User: A histidine sits on a loop beside several strands at this site on Hsp20, a heat shock protein from Cyclonatronum. I have the target and a nanobody, numbered sequentially along each chain rather than by an antibody scheme.

Target: MSQFNISELENRLAELGRDVQKFAENIGLSTVSERETGFNPRLDVLKEPHVVTVLMDLPGMEKDDIHVGLSGNQLTISGKREIFYATEAETLKKERQTGAFTRAVSMSAHANAAGIKAVFRNGVLRVTIPIGPEVPNTDKIIIE

Starting nanobody: EVQLVESGGGLVQAGGSLRLSCVASGIDWDDFVMAWYRQPPGNERDWVATIYGGGARYADSVKGRFTVSRDNAKNTLYLQMNSLEPEDTATYYCWDHAFGIWGQGTLVTVSS

Predicted structure:
Amino acid sequence: MSQFNISELENRLAELGRDVQKFAENIGLSTVSERETGFNPRLDVLKEPHVVTVLMDLPGMEKDDIHVGLSGNQLTISGKREIFYATEAETLKKERQTGAFTRAVSMSAHANAAGIKAVFRNGVLRVTIPIGPEVPNTDKIIIE
Amino acid sequence: EVQLVESGGGLVQAGGSLRLSCVASGIDWDDFVMAWYRQPPGNERDWVATIYGGGARYADSVKGRFTVSRDNAKNTLYLQMNSLEPEDTATYYCWDHAFGIWGQGTLVTVSS
Repeated sequence: MSQFNISELENRLAELGRDVQKFAENIGLSTVSERETGFNPRLDVLKEPHVVTVLMDLPGMEKDDIHVGLSGNQLTISGKREIFYATEAETLKKERQTGAFTRAVSMSAHANAAGIKAVFRNGVLRVTIPIGPEVPNTDKIIIE
Repeated sequence: EVQLVESGGGLVQAGGSLRLSCVASGIDWDDFVMAWYRQPPGNERDWVATIYGGGARYADSVKGRFTVSRDNAKNTLYLQMNSLEPEDTATYYCWDHAFGIWGQGTLVTVSS
């Protein structure tokens, strides 16, 4: 086996992460991080006019098993997926991930915490985060 | 269960006005982020306007001519379109960011 210098590999991975974050900031995306082994749900981060949307695939979960929080400009999504099999069943193949997860998404723009909405439907979590400047000056009529 | 239904489209002369409506069912709106998009014939869907609890934003092409508003008691989103131009011809869709759903669209045709 070629001897890999783990410190060099870690440094190169960190540099790649910074480059991706710089690119995302140029187009208004936030970086994402993984904190859990075993279950690592996939997500998309989309930027729309004045809105960031995060989509995460969490099939087989209920909304009460999912936790969403915002601290500063970091959105955190966490939960635990358990799968139950019949007591007499023998597992011949297991590819579905289970266990606890935590994913974090860093916002590169000013997130409006009061306007964040989360909806869980068809096994997909959708988090909508309004961003950017809000109310115009004297022509600020609150539209209801 | 959640549905959005647009209405109010039609044929109008250039310089005219139309008011589009989008009625939601299956939810109660409370400052959800909503938007209007439009799809000109043979083209991709373009952003028109977004409304949220603190205000509204508009595409440059419609600023000063279009106004988005809502009536939460009626679960209805509106788009007032004034000074219509032939380039405004499109199918107009409302979009609910929180539920990630589109309406079926309403056609607006602006004749010169």

Advisor: Every structure and outcome here comes from calculation, not measurement. The starting nanobody, which has no reliable pose on the target, is our first reference. Each mutant is built on the reference and compared with it, and replaces it only if predicted to be better.

User: What does A98Y in CDR3 do?

Advisor: It is predicted to weaken binding. Neither version docks convincingly, so contacts cannot say why.

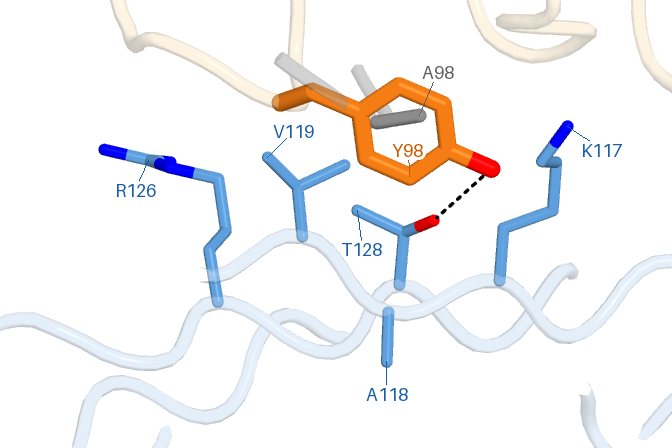
A98Y near target K117, V119 and T128, with the old side chain gray, the new one orange and target residues blue. Each close-up shows one of several predicted models, with close polar atoms joined by dashes; a bond that most other predictions lack is treated as absent in the text.

User: And R57K, in CDR2?

Advisor: Predicted affinity is lower. Lysine keeps the positive charge, and the pose remains too uncertain to interpret.

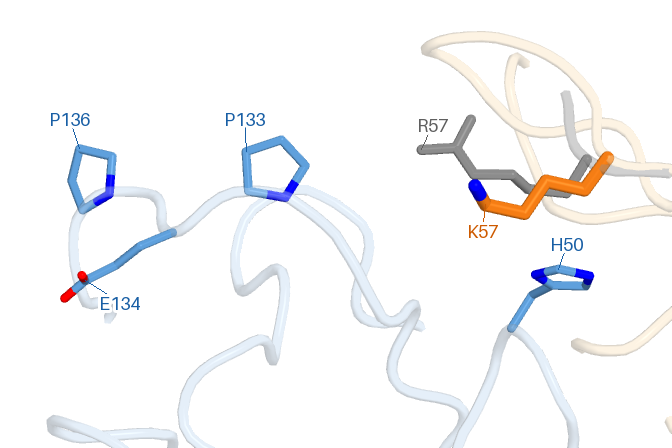
R57K with target H50, P133 and E134.

User: What about R57F?

Advisor: That is a large predicted gain, and it becomes the reference. A credible pose emerges, with the phenylalanine against target H50 and P133. Histidine and proline rings probably suit a flat, nonpolar partner better than a charged one.

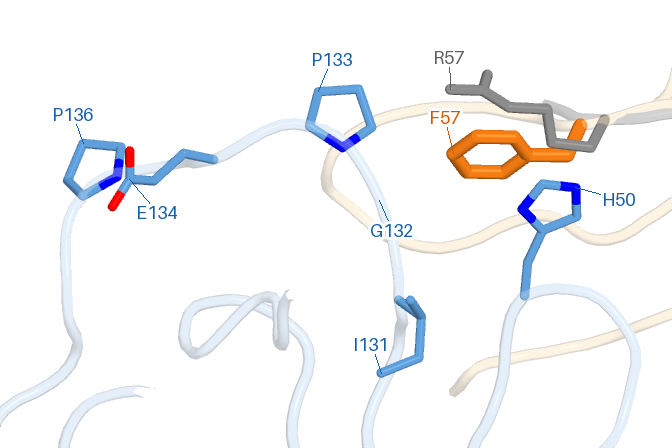
R57F with target H50, G132 and P133.

User: How does F57V compare?

Advisor: The calculation disfavors it. Valine still meets target H50 but loses P133, presumably because it is too short.

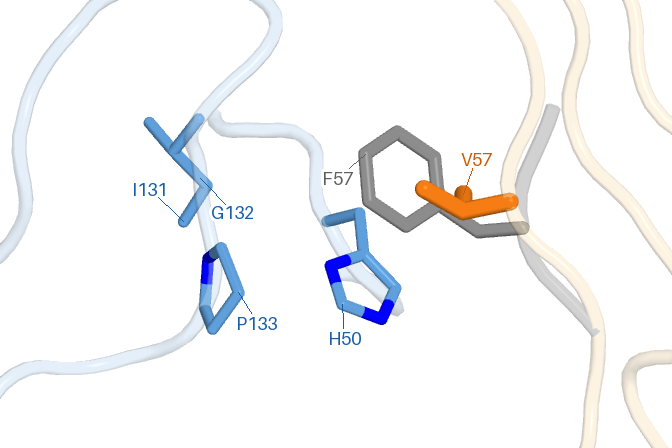
F57V with target H50 and P133.

User: What happens with F99S in CDR3?

Advisor: Predicted affinity decreases sharply. The phenylalanine rests on target V119 and R121, and with serine no dependable pose remains. A small polar group likely leaves that surface uncovered.

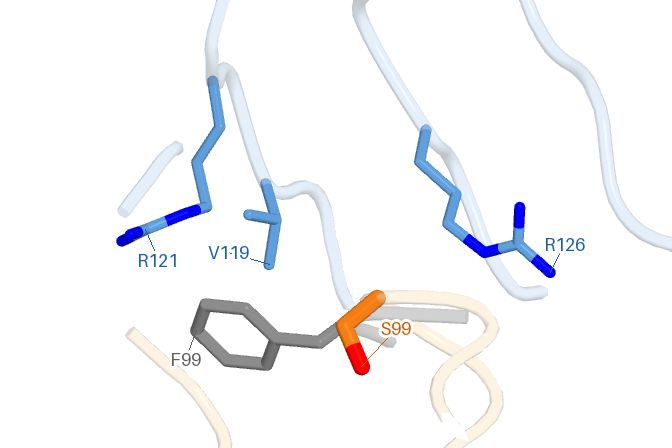
F99S, laid onto the earlier design's pose, with target V119, R121 and R126.

User: And F57N?

Advisor: It is a predicted loss. Asparagine keeps target H50 but not P133, and a backbone hydrogen bond from binder H97 to target R126 disappears too. A short amide seems a poor substitute for the ring.

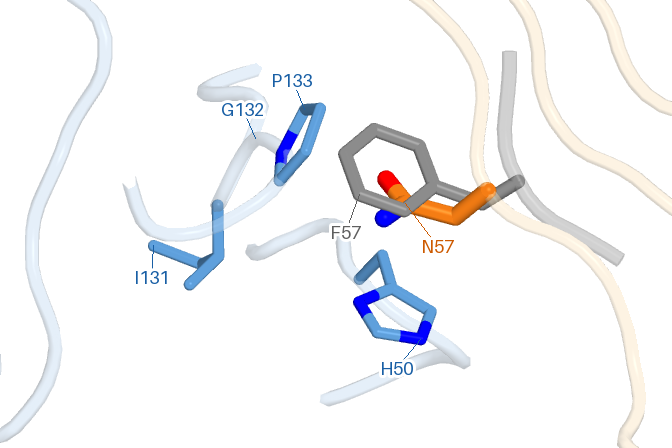
F57N with target H50 and P133.

User: What of F57M?

Advisor: Predicted affinity decreases. Methionine touches target H50 and P133, as phenylalanine does, and adds G132. Reach alone therefore does not explain this position; the ring's flatness and rigidity may matter.

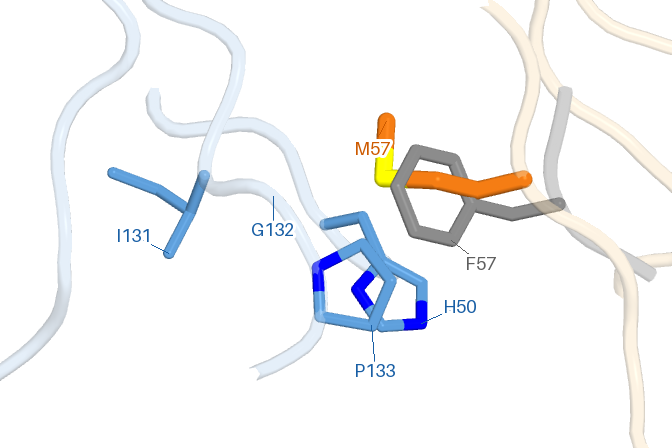
F57M with target H50, G132 and P133.

User: What does D31E do in CDR1?

Advisor: Predicted affinity is essentially unchanged, so D31 stays. Aspartate only grazes target K117, while the longer glutamate lies against it and forms a salt bridge. The cost of shedding water may cancel the attraction.

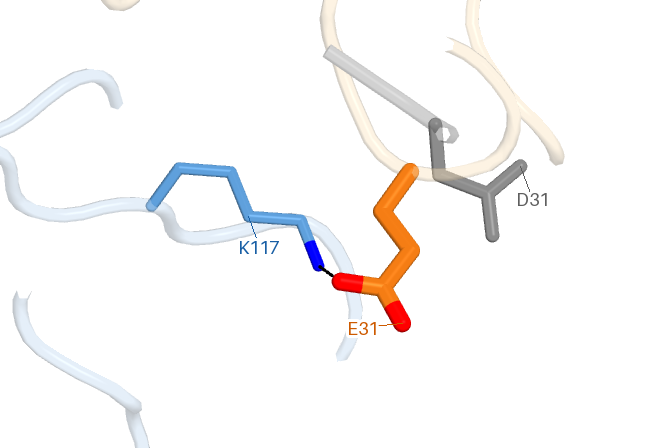
D31E with target K117.

User: How about F32Y+Y52V+A98F, one in each CDR?

Advisor: The calculation strongly disfavors this mutant, and its pose becomes unreliable. In the reference, F32 contacts target K117 and E144, Y52 covers target N112 and P130, and A98 brushes the strands. Lost aromatic surface at 52 or crowding at 98 could contribute, but the mutations cannot be separated.

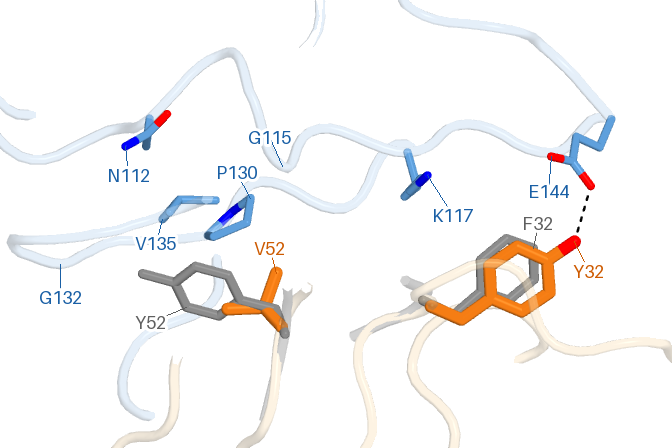
Y52V and F32Y with target N112, K117, P130 and E144.

User: And A98V by itself?

Advisor: It is predicted to strengthen binding and joins R57F in the reference. Alanine skims target K117, V119, R126 and T128, whereas valine settles against K117. Binder V33 also gains target V51, though binder H97 loses its packing on target T128. A modest increase in nonpolar bulk seems to fit here.

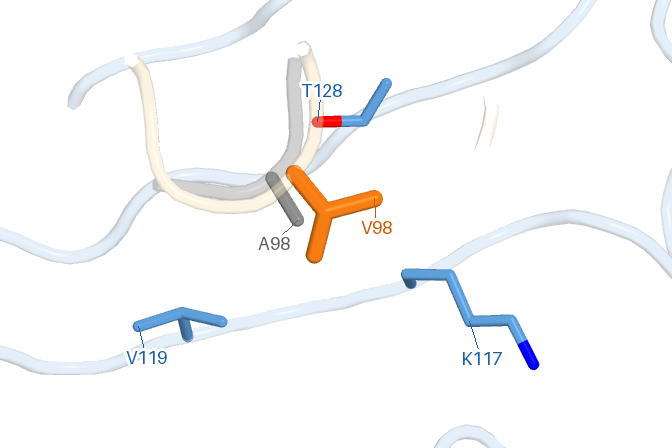
A98V with target K117, V119 and T128.

User: What does F99L do?

Advisor: It makes no appreciable predicted difference, and F99 stays. Leucine keeps target V119 and gives up R121, suggesting that hydrophobic cover on V119 matters more than an aromatic ring.

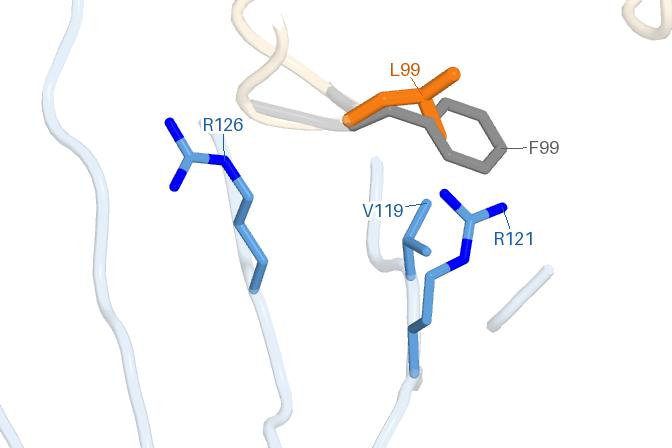
F99L with target V119 and R121.

User: What about D30Q+Y52S+F57S, across CDR1 and CDR2?

Advisor: Predicted affinity is far lower, with no trustworthy pose. D30 hardly meets target K117, but Y52 hydrogen-bonds to target N112 and lies over N112, G115 and P130, while F57 rests on target H50. Removing both rings is a plausible cause, though no mutation is isolated.

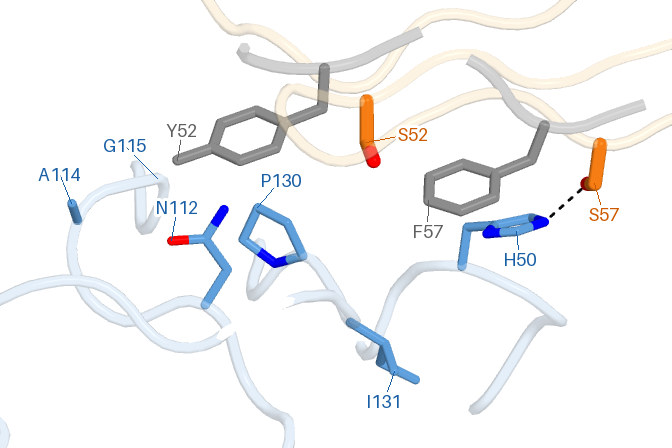
Y52S and F57S with target H50, N112, G115 and P130.

User: And G100D in CDR3?

Advisor: A large predicted loss follows. Glycine scarcely touches target R126, while aspartate presses against it and forms a salt bridge, and binder W95 gains contact with target E48. These added contacts do not explain the result. Perhaps the loop needs glycine's backbone freedom.

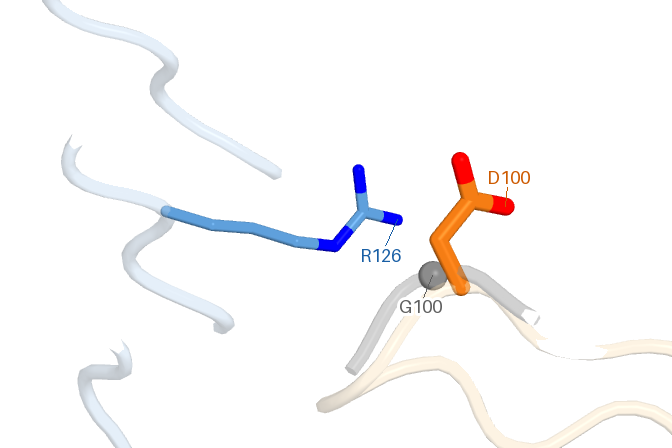
G100D with target R126.

User: How does F57Y+H97Y+F99E fare?

Advisor: It is predicted to weaken binding greatly. Y57 still meets target H50. Y97 keeps the backbone hydrogen bonds to target R126 and T128 and adds packing on T128, but lacks histidine's hydrogen bond to target E48. E99 trades packing on target V119 and R121 for a salt bridge to R121, and binder V33 loses target V51. This mutant alone cannot apportion the cost.

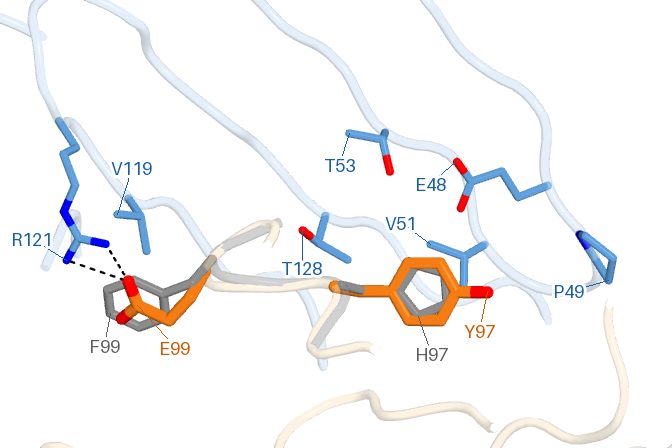
H97Y and F99E with target E48, V51, V119 and R121.

User: What about D28T+D30S+H97Y?

Advisor: Predicted affinity is lower. In CDR1, position 28 has no lasting target contact and position 30 only grazes target K117, before and after. Y97 retains its packing and backbone bonds but again loses the hydrogen bond to target E48. That is a plausible cause, though two negative charges are removed as well.

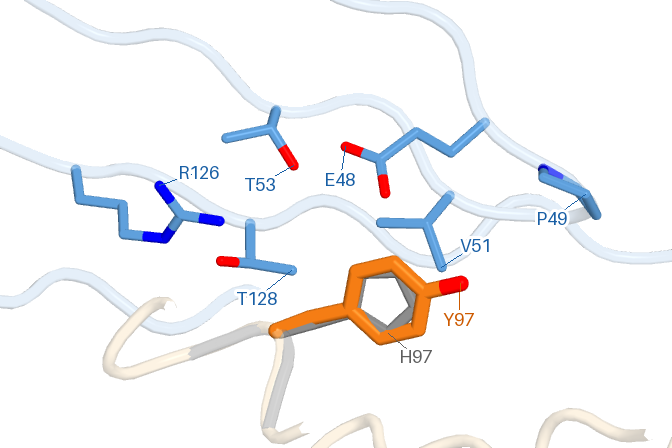
H97Y with target E48, V51, R126 and T128.

User: And F99E alone?

Advisor: The calculation disfavors it. Glutamate pairs with target R121 but uncovers V119. Binder Y37 and W95 gain hydrogen bonds to target E48, H97 shifts its packing from E48 to target T128, and V33 loses target V51. The polar gains apparently cannot replace hydrophobic cover. The loss is smaller than for F57Y+H97Y+F99E, so one or both tyrosines probably cost something there.

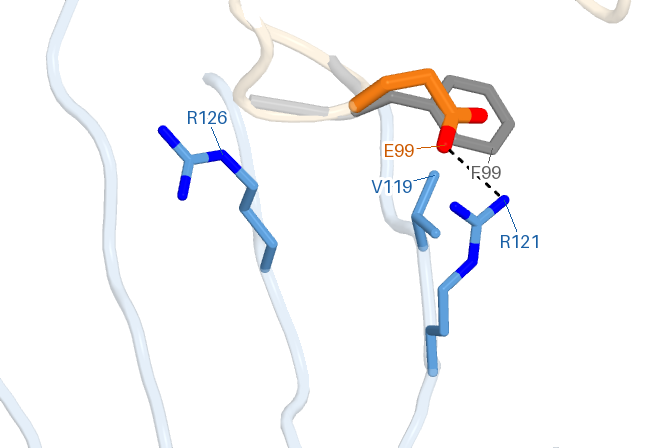
F99E with target V119 and R121.

User: What does V33I+Y52W+F99Y do, across the three CDRs?

Advisor: Predicted affinity increases, and all three enter the reference. I33 keeps target P130 and exchanges V51 for T128. W52 covers target N112 and P130, without tyrosine's hydrogen bond or G115 contact. Y99 keeps target V119 but not R121. Binder H97 regains packing on target T128, while F32 leaves target K117. Larger side chains may fit better around P130, but the credit belongs to the set.

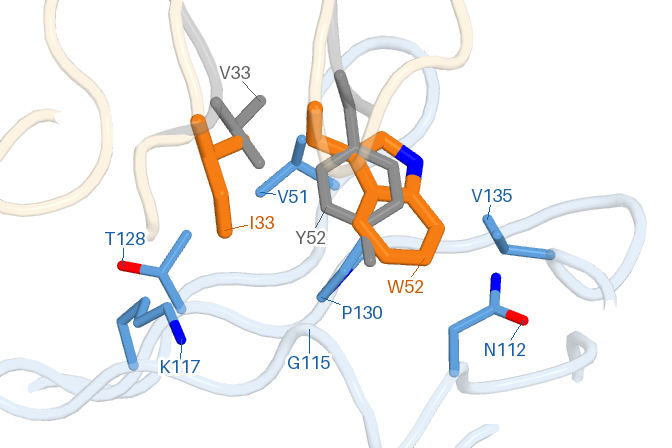
Y52W and V33I with target V51, N112, T128 and P130.

User: And W52S+W95Y+V98E, in CDR2 and CDR3?

Advisor: This mutant is a predicted loss. Serine loses target N112 and only brushes P130. Y95 hydrogen-bonds to target R126, which tryptophan hardly touches, and E98 contacts target V119 as well as K117. Binder H97 loses its hydrogen bond to target E48. Losing that bond and the ring at 52 may outweigh the additions, though the effects are entangled.

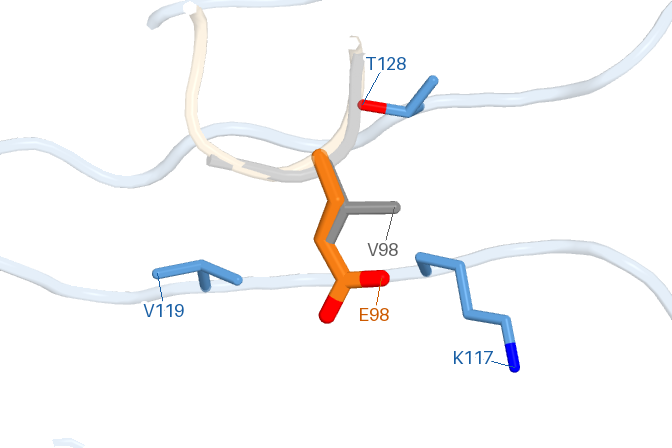
V98E with target K117, V119 and T128.

User: Which design comes out best overall?

Advisor: The one carrying V33I+Y52W+R57F+A98V+F99Y. Its predicted affinity is far higher than the start's, although the modelled interface is only moderately certain.

Final nanobody: EVQLVESGGGLVQAGGSLRLSCVASGIDWDDFIMAWYRQPPGNERDWVATIWGGGAFYADSVKGRFTVSRDNAKNTLYLQMNSLEPEDTATYYCWDHVYGIWGQGTLVTVSS

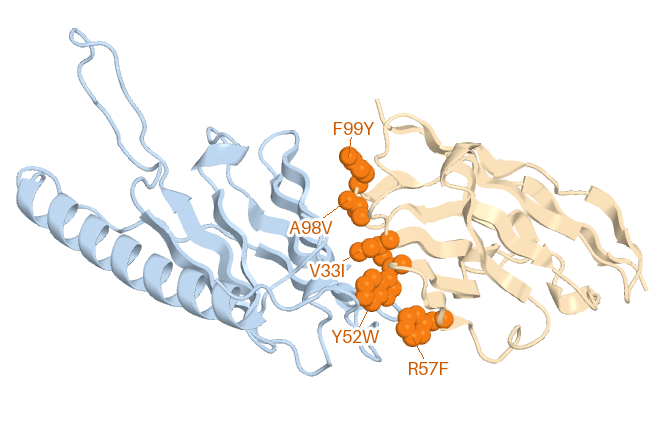
The whole final complex, with the target pale blue, the binder pale orange and side chains that differ from the start as orange spheres.

User: So what does this target want from a binder?

Advisor: The predictions favor nonpolar cover around a few polar anchors. Position 57 prefers phenylalanine against target H50 and P133, with framework W47 alongside on target P49 and H50. Position 99 needs a sizable hydrophobic side chain over target V119, and 98 suits a compact valine against target K117, with which binder D31 forms a salt bridge in the final model.

On evidence from combined mutations only, the predictions also favor a large aromatic at 52 over target N112 and P130, isoleucine at 33 against target T128 and P130, and histidine at 97. That histidine hydrogen-bonds to target E48 while its backbone bonds to target R126 and T128.

Avoid small or charged residues at 57 and 99, and keep glycine at 100 rather than aspartate. Be wary of adding acids simply to pair with the target's basic residues, since the salt bridges introduced at 31, 99 and 100 bring no predicted gain.